# An antibody Fv against a Streptomyces PadR-family protein

## The surface the binder covers

The binder covers a mostly helical face of a Streptomyces protein, annotated as a transcription regulator with a PadR N-terminal domain. A patch of leucine and alanine side chains lies there next to a mixture of acidic and basic ones. The sequence shown may be a single domain of the full protein.

Target: MRLTTPTRTVLLTLLEDPSRAHYGLEICEKTGLFSGTVYPVLARLEKYGWLESAWETTQEPDDGGAGLARPRRHYYRFTATGAAEARAELARRAQRGCGPWYVPEGGT

Starting Fv: VH: QVQLLESGAELARPGASVKLSCKASGYTFTNYYMQWVRQRPGQGLEWIGAIGPLIGLTRYSQKFKGKATLTADTSSSTASMQLSSLASEDSAVYYCARKSGAFDYWGQGTSVTVSS VL: DIQMTQSPSSLSASLGGKVTITCKANQDILDDLAWYQHKPGKGPRLLIYYADRLGSGISSRFSGSGSGRDYSFSISNLEPEDAATYYCLQTFSYPRTFGGGTKLEIK

Residues are numbered sequentially along each chain, without a standard antibody scheme. Every structure and effect described here comes from computer prediction, and no binding has been measured.

In the starting model, CDR-H2 rests on target Leu12, Arg87, Leu90 and Ala94, while CDR-H1 meets target Glu16 and Arg87, and CDR-H3 reaches target Asp17. The VL loops lie across a charged stretch of the target that includes Glu16, Arg20, Glu26, Glu29 and Lys30.

Each mutant carries one substitution and is compared with the parent, meaning the best design up to that point. Contacts can vary between models, even for an unchanged residue.

## The VL loops facing target Arg20 and Lys30

Is binding predicted to be enhanced by VL D32T?

Result: No, it is predicted to be greatly diminished. In the parent, this CDR-L1 aspartate forms a salt bridge with target Lys30. Threonine is neutral and cannot replace that charge pairing, which may be why the mutant has no reliable placement on the target. Asp32 stays.

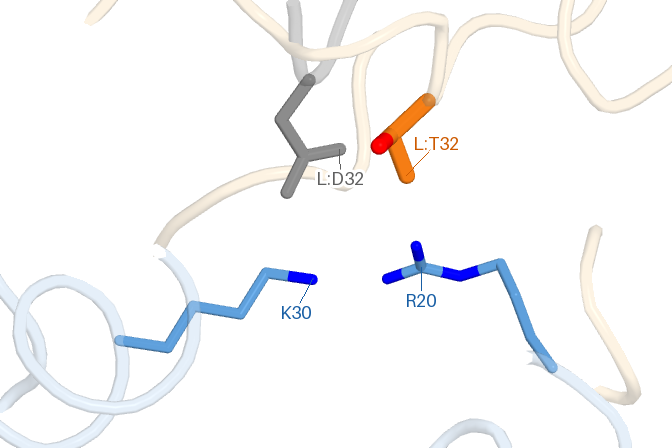
VL D32T near target Arg20 and Lys30, with the old side chain in gray, the new one in orange and target residues in blue. The close-ups each come from a single predicted structure, whose polar contacts are dashed; only those that persist from model to model count as bonds in the text.

With VL Y50R, would the binder be expected to hold the target more firmly?

Result: Yes, more firmly in the prediction. The CDR-L2 tyrosine hydrogen-bonds to target Arg20 and lies against it. The arginine gives up that bond and brings its positive charge close to Arg20, which would ordinarily be unfavorable, so these contacts do not explain the gain. This mutant becomes the parent.

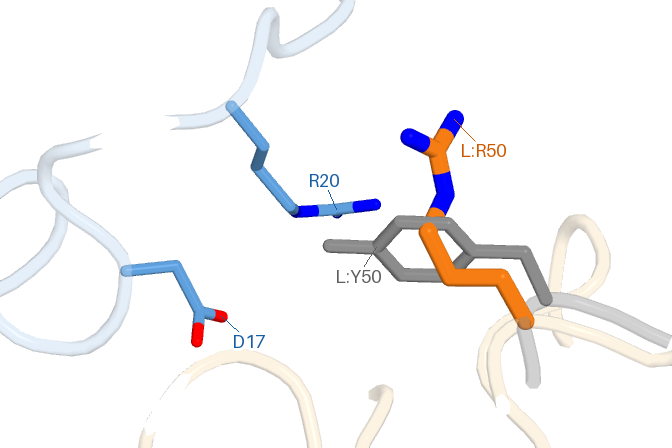
VL Y50R with target Asp17 and Arg20.

## CDR-H1 and CDR-L1

Is VH N31E predicted to bind worse than the parent?

Result: Yes, it is predicted to be worse. Asn31 in CDR-H1 hydrogen-bonds to target Arg87 and rests against it. Glutamate keeps the packing, makes a hydrogen bond through its backbone and adds a salt bridge to the same arginine. The contacts look favorable, but an exposed ion pair may not repay the cost of stripping water from its charges. Asn31 is retained.

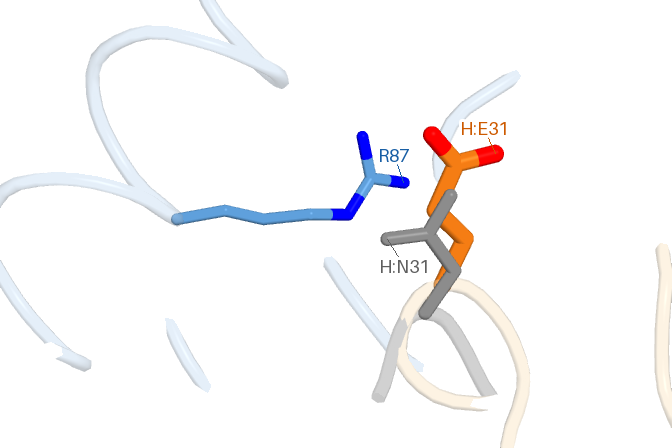
VH N31E beside target Arg87.

What is the predicted binding outcome of VH Y33S?

Result: Severely impaired binding is predicted. Tyr33 in CDR-H1 lies against target Glu16 and hydrogen-bonds to the backbone of target Leu12. The mutant yields no trustworthy complex. Serine has a hydroxyl too, but it probably falls well short of that backbone and leaves the ring's space empty. The parent stands.

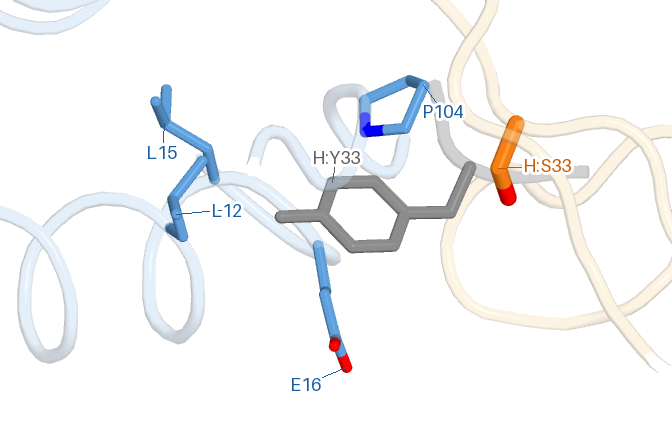
VH Y33S with target Leu12, Leu15, Glu16 and Pro104.

Does VL L30I enhance the modelled binding?

Result: No, modelled binding is essentially unaltered. Leu30 in CDR-L1 packs against target Glu26, whereas isoleucine touches the neighboring target Leu25. The two side chains match in size and hydrophobicity, and one contact seems to serve about as well as the other. Leu30 remains.

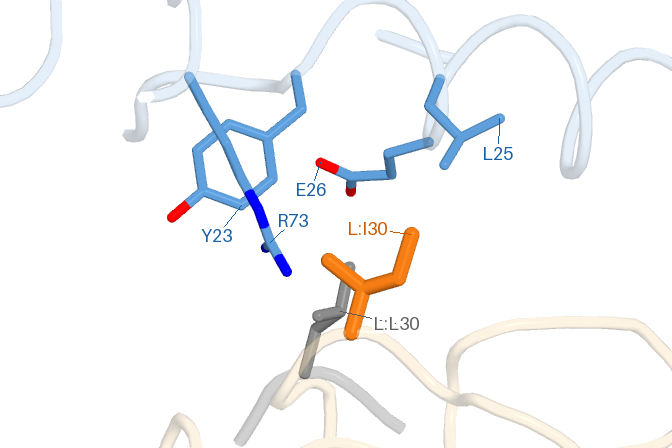
VL L30I among target Tyr23, Leu25, Glu26 and Arg73.

## The VH loops around target Glu16 and Asp17

Would VH K99Y give a firmer predicted hold on the target?

Result: No, the predicted hold is far less firm. Lys99 in CDR-H3 makes a salt bridge with target Asp17. Tyrosine removes the positive charge facing this acidic spot and puts a rigid ring in its place. That mismatch plausibly explains why the mutant's position on the target becomes uncertain. Lys99 is kept.

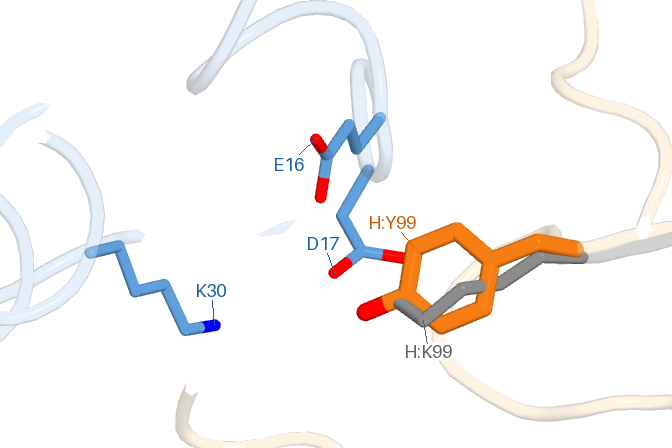
VH K99Y laid onto the parent's pose, with target Glu16, Asp17 and Lys30.

Is VH R59L expected to be a worse binder than the parent?

Result: Yes, it is expected to be much worse. Arg59 in CDR-H2 only grazes target Glu16 and Pro104, yet with leucine there is no dependable model of the complex. Such light contact does not account for the loss. Arginine may contribute by offsetting nearby negative charge, since electrostatic attraction extends beyond direct touch. The substitution is dropped.

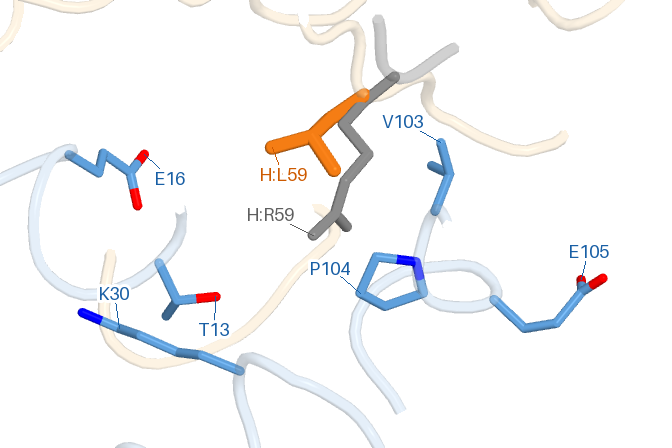
VH R59L with target residues including Glu16, Pro104 and Glu105.

How does VH S100K fare in predicted binding?

Result: Predicted binding is impaired. Ser100 in CDR-H3 just brushes target Asp17, and lysine makes only glancing contact with Asp17 and target Ser19. No salt bridge forms, so the longer, charged side chain appears to bring nothing that pays for accommodating it. Ser100 stays.

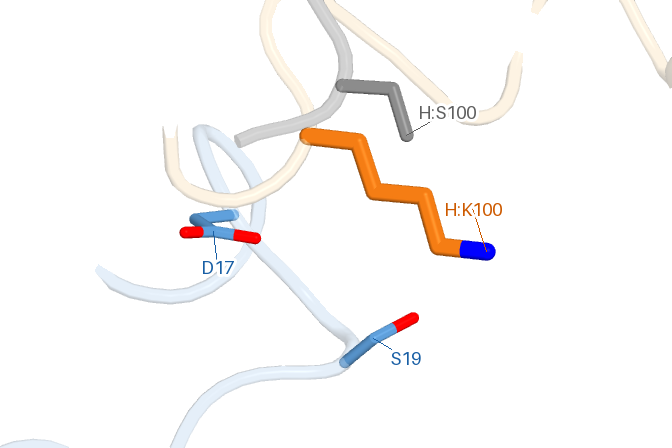
VH S100K near target Asp17 and Ser19.

Is computed binding enhanced by VH Y33F?

Result: No, computed binding is diminished. Phenylalanine preserves the packing against target Glu16 but lacks the hydroxyl that bonds to the backbone of target Leu12. A new salt bridge between VH Arg59 and target Glu16 does not make up the difference. The loss is milder than with serine, suggesting that both ring and hydroxyl contribute. Tyr33 is retained.

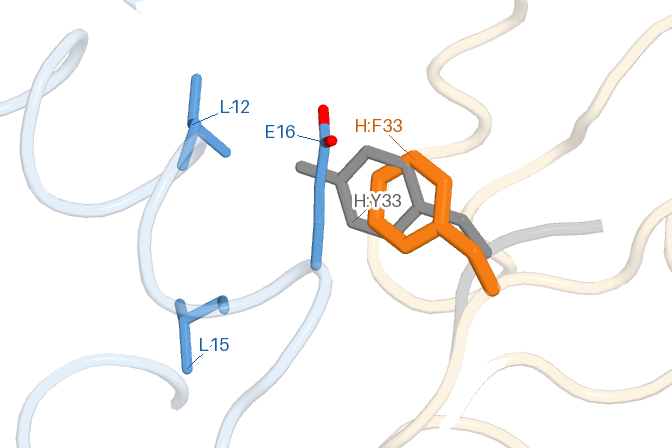
VH Y33F with target Leu12, Leu15 and Glu16.

## The VL side of target Lys30

With VL D32N, is the binder predicted to grip the target more firmly?

Result: No, far less firmly according to the prediction. In the current parent, Asp32 bridges to both target Arg20 and Lys30, despite lying near the like charge of target Glu26. Asparagine has almost the same shape but no charge, and the mutant finds no convincing pose. Together with the threonine result, this points to the negative charge as the important feature. Asp32 stays.

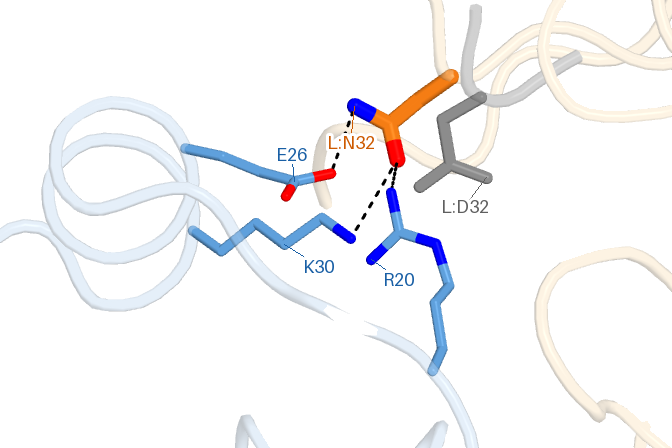
VL D32N with target Arg20, Glu26 and Lys30.

Is VL T91S worse than the parent in predicted binding?

Result: No, the two are predicted to be equivalent. At this CDR-L3 position, threonine and serine each make only marginal contact with target Lys30. The deleted methyl group apparently does little at the interface, and the parent is unchanged.

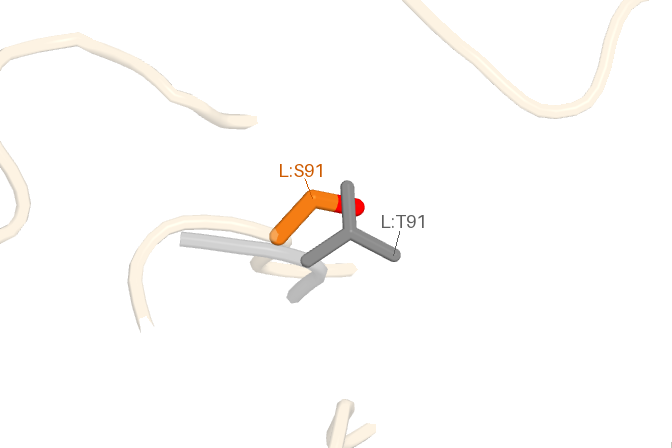
VL T91S, with no target residue close enough to be drawn.

## The hydrophobic patch and neighboring target Glu16

What binding outcome is computed for VH L54Y?

Result: Impaired binding is computed. Leu54 in CDR-H2 rests on target Arg87. Tyrosine instead contacts target Leu12, Leu15 and Leu90, and the binder shifts on the target. The new neighbors are hydrophobic, but fitting a larger, partly polar side chain may compromise the fit elsewhere. Leu54 is kept.

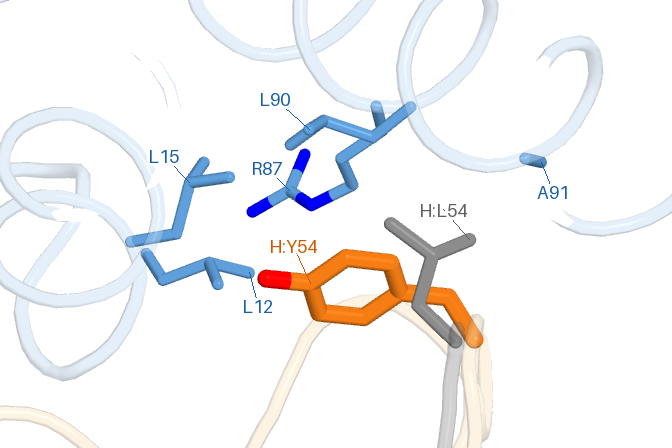
VH L54Y among target Leu12, Leu15, Arg87, Leu90 and Ala91.

Does the prediction show enhanced binding for VH Y33N?

Result: No, predicted binding is sharply diminished. As with serine, no credible pose emerges. Asparagine can form hydrogen bonds, but it is probably too short to reach the backbone of target Leu12, and it has no ring to lay against target Glu16. Tyr33 stays.

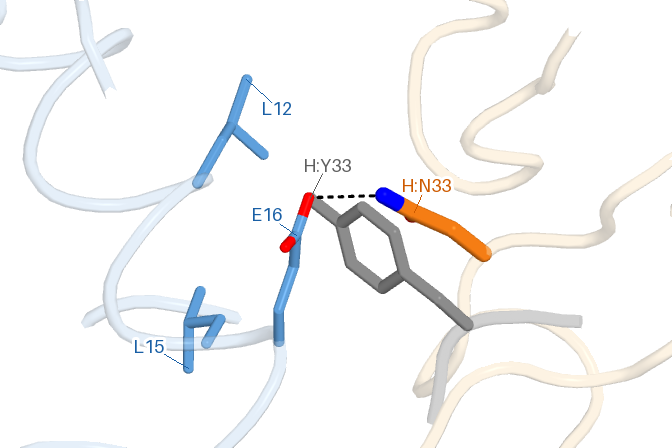
VH Y33N with target Leu12, Leu15 and Glu16.

Would the modelled hold on the target be firmer with VL Y94D?

Result: Yes, the modelled hold is firmer. Tyr94 in CDR-L3 hydrogen-bonds to target Glu16 and packs against it, while aspartate makes no consistent target contact. New contacts appear on the other chain: VH Gln35 hydrogen-bonds to target Glu16, VH Lys99 packs against that glutamate, and VH Arg59 hydrogen-bonds to target Thr13. The benefit therefore seems indirect, perhaps because removing the ring lets VH settle around Glu16. This mutant is the new parent.

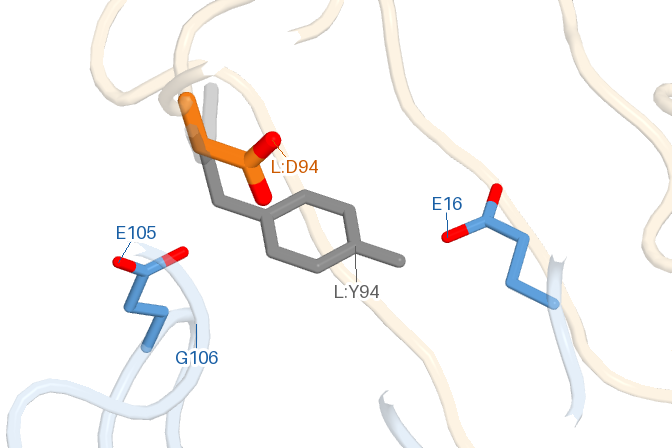
VL Y94D with target Glu16, Glu105 and Gly106.

Is VH L54Q predicted to bind less well than the parent?

Result: Yes, it is predicted to be much worse. Glutamine still lies against target Arg87, as leucine does, and adds a hydrogen bond to its backbone, but the binder's position changes. A polar amide is probably a poor match for the surrounding hydrophobic patch. With the tyrosine result, this suggests a preference for a medium-sized nonpolar side chain. Leu54 remains.

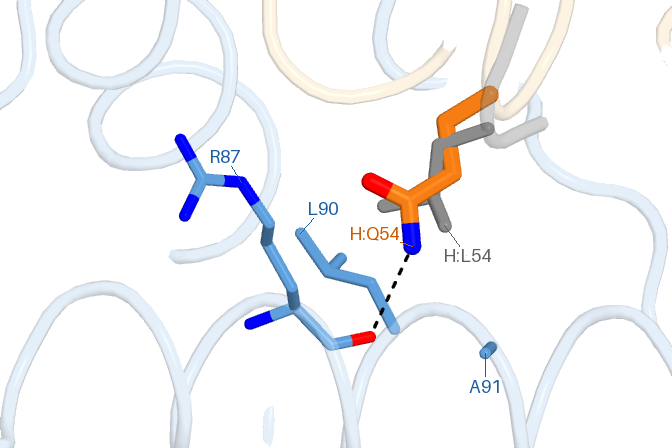
VH L54Q beside target Arg87, Leu90 and Ala91.

What is the expected effect of VH G52F on binding?

Result: Greatly improved binding is expected. Gly52 in CDR-H2 has no side chain and no steady contact, whereas phenylalanine packs against target Leu12 and Leu15. Burying a ring against these leucines is the likely source of the gain.

The binder also repositions. VH Tyr33 now contacts target Leu15, VH Leu54 reaches target Ala91, and VH Arg59 forms a salt bridge with target Glu16. In exchange, VH Gln35 loses its hydrogen bond to Glu16, and VH Ile55 and Leu57 leave target Trp101 and Val103, respectively. This mutant becomes the parent.

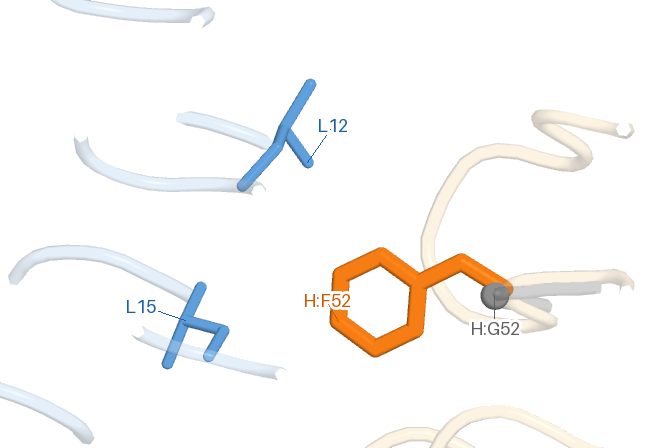
VH G52F with target Leu12 and Leu15.

## Charged side chains in CDR-H3 and CDR-L2

Is predicted binding enhanced by VH K99L?

Result: No, predicted binding is greatly diminished. In this parent, Lys99 forms its salt bridge with target Glu16. Leucine cannot pair with a carboxylate, and the mutant cannot be placed with confidence. Aromatic and aliphatic replacements both fare badly, which suggests that the position needs its positive charge. Lys99 is retained.

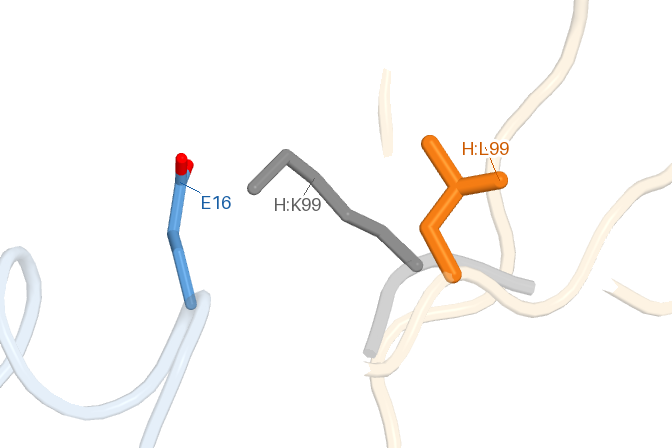
VH K99L laid onto the parent's pose, with target Glu16.

With VL R50F, would the computed grip on the target be firmer?

Result: No, the computed grip is about as firm as before. Arg50 lies against target Arg20 despite their like charges. Phenylalanine keeps that packing and removes the charge, with a shift in the binder's pose. Both side chains offer a flat face to Arg20, so a positive charge seems unnecessary here, and arginine's earlier advantage over tyrosine remains unexplained. Arg50 stays.

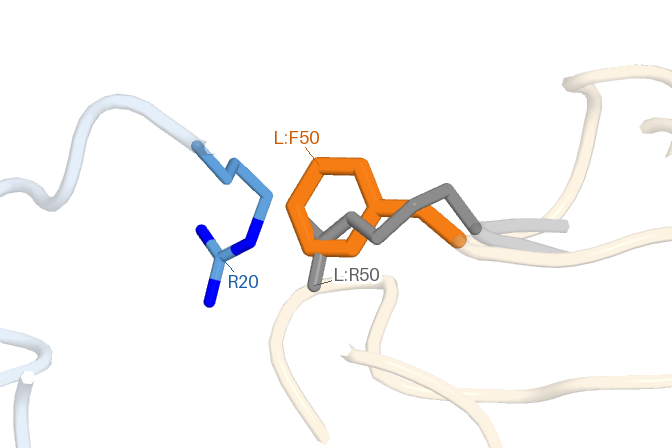
VL R50F beside target Arg20.

## The whole interface

The best design carries VL Y50R, VL Y94D and VH G52F. It is predicted to bind far better than the starting Fv, and its interface is modelled with confidence.

Final Fv: VH: QVQLLESGAELARPGASVKLSCKASGYTFTNYYMQWVRQRPGQGLEWIGAIFPLIGLTRYSQKFKGKATLTADTSSSTASMQLSSLASEDSAVYYCARKSGAFDYWGQGTSVTVSS VL: DIQMTQSPSSLSASLGGKVTITCKANQDILDDLAWYQHKPGKGPRLLIYRADRLGSGISSRFSGSGSGRDYSFSISNLEPEDAATYYCLQTFSDPRTFGGGTKLEIK

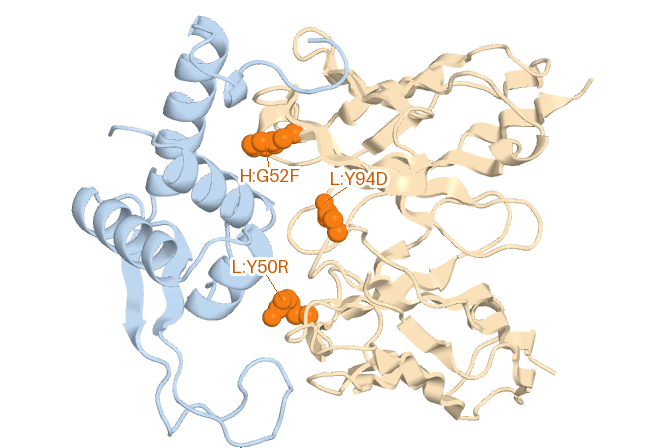
The final complex, with the target in pale blue, the binder in pale orange and the side chains that differ from the start as orange spheres.

## What this target wants from a binder

The predictions favor nonpolar cover for the target's helical patch. VH Phe52 packs on target Leu12 and Leu15, and VH Leu54 on target Arg87 and Ala91, supported by VH Ile55 and Leu57, which are not varied here. VH position 33 does best with tyrosine, whose ring packs on target Leu15 and Glu16 while its hydroxyl reaches the backbone of target Leu12.

They also favor specific charge pairs. Target Glu16 forms salt bridges with VH Arg59, VH Lys99 and VL Arg96, and the substitutions tried at the first two cause large predicted losses. Target Lys30 calls for a negative charge at VL position 32. Nearby, aspartate is preferred to tyrosine at VL position 94, apparently for indirect reasons.

There is more freedom in VL at position 30 (leucine or isoleucine), position 50 (arginine or phenylalanine) and position 91 (threonine or serine).

The predictions argue against neutralizing VH Arg59, VH Lys99 or VL Asp32, shrinking VH Tyr33, and placing a bulky or polar side chain at VH position 54. They also discourage adding a charge simply because an opposite one lies nearby on the target, as both VH N31E and VH S100K lower predicted binding.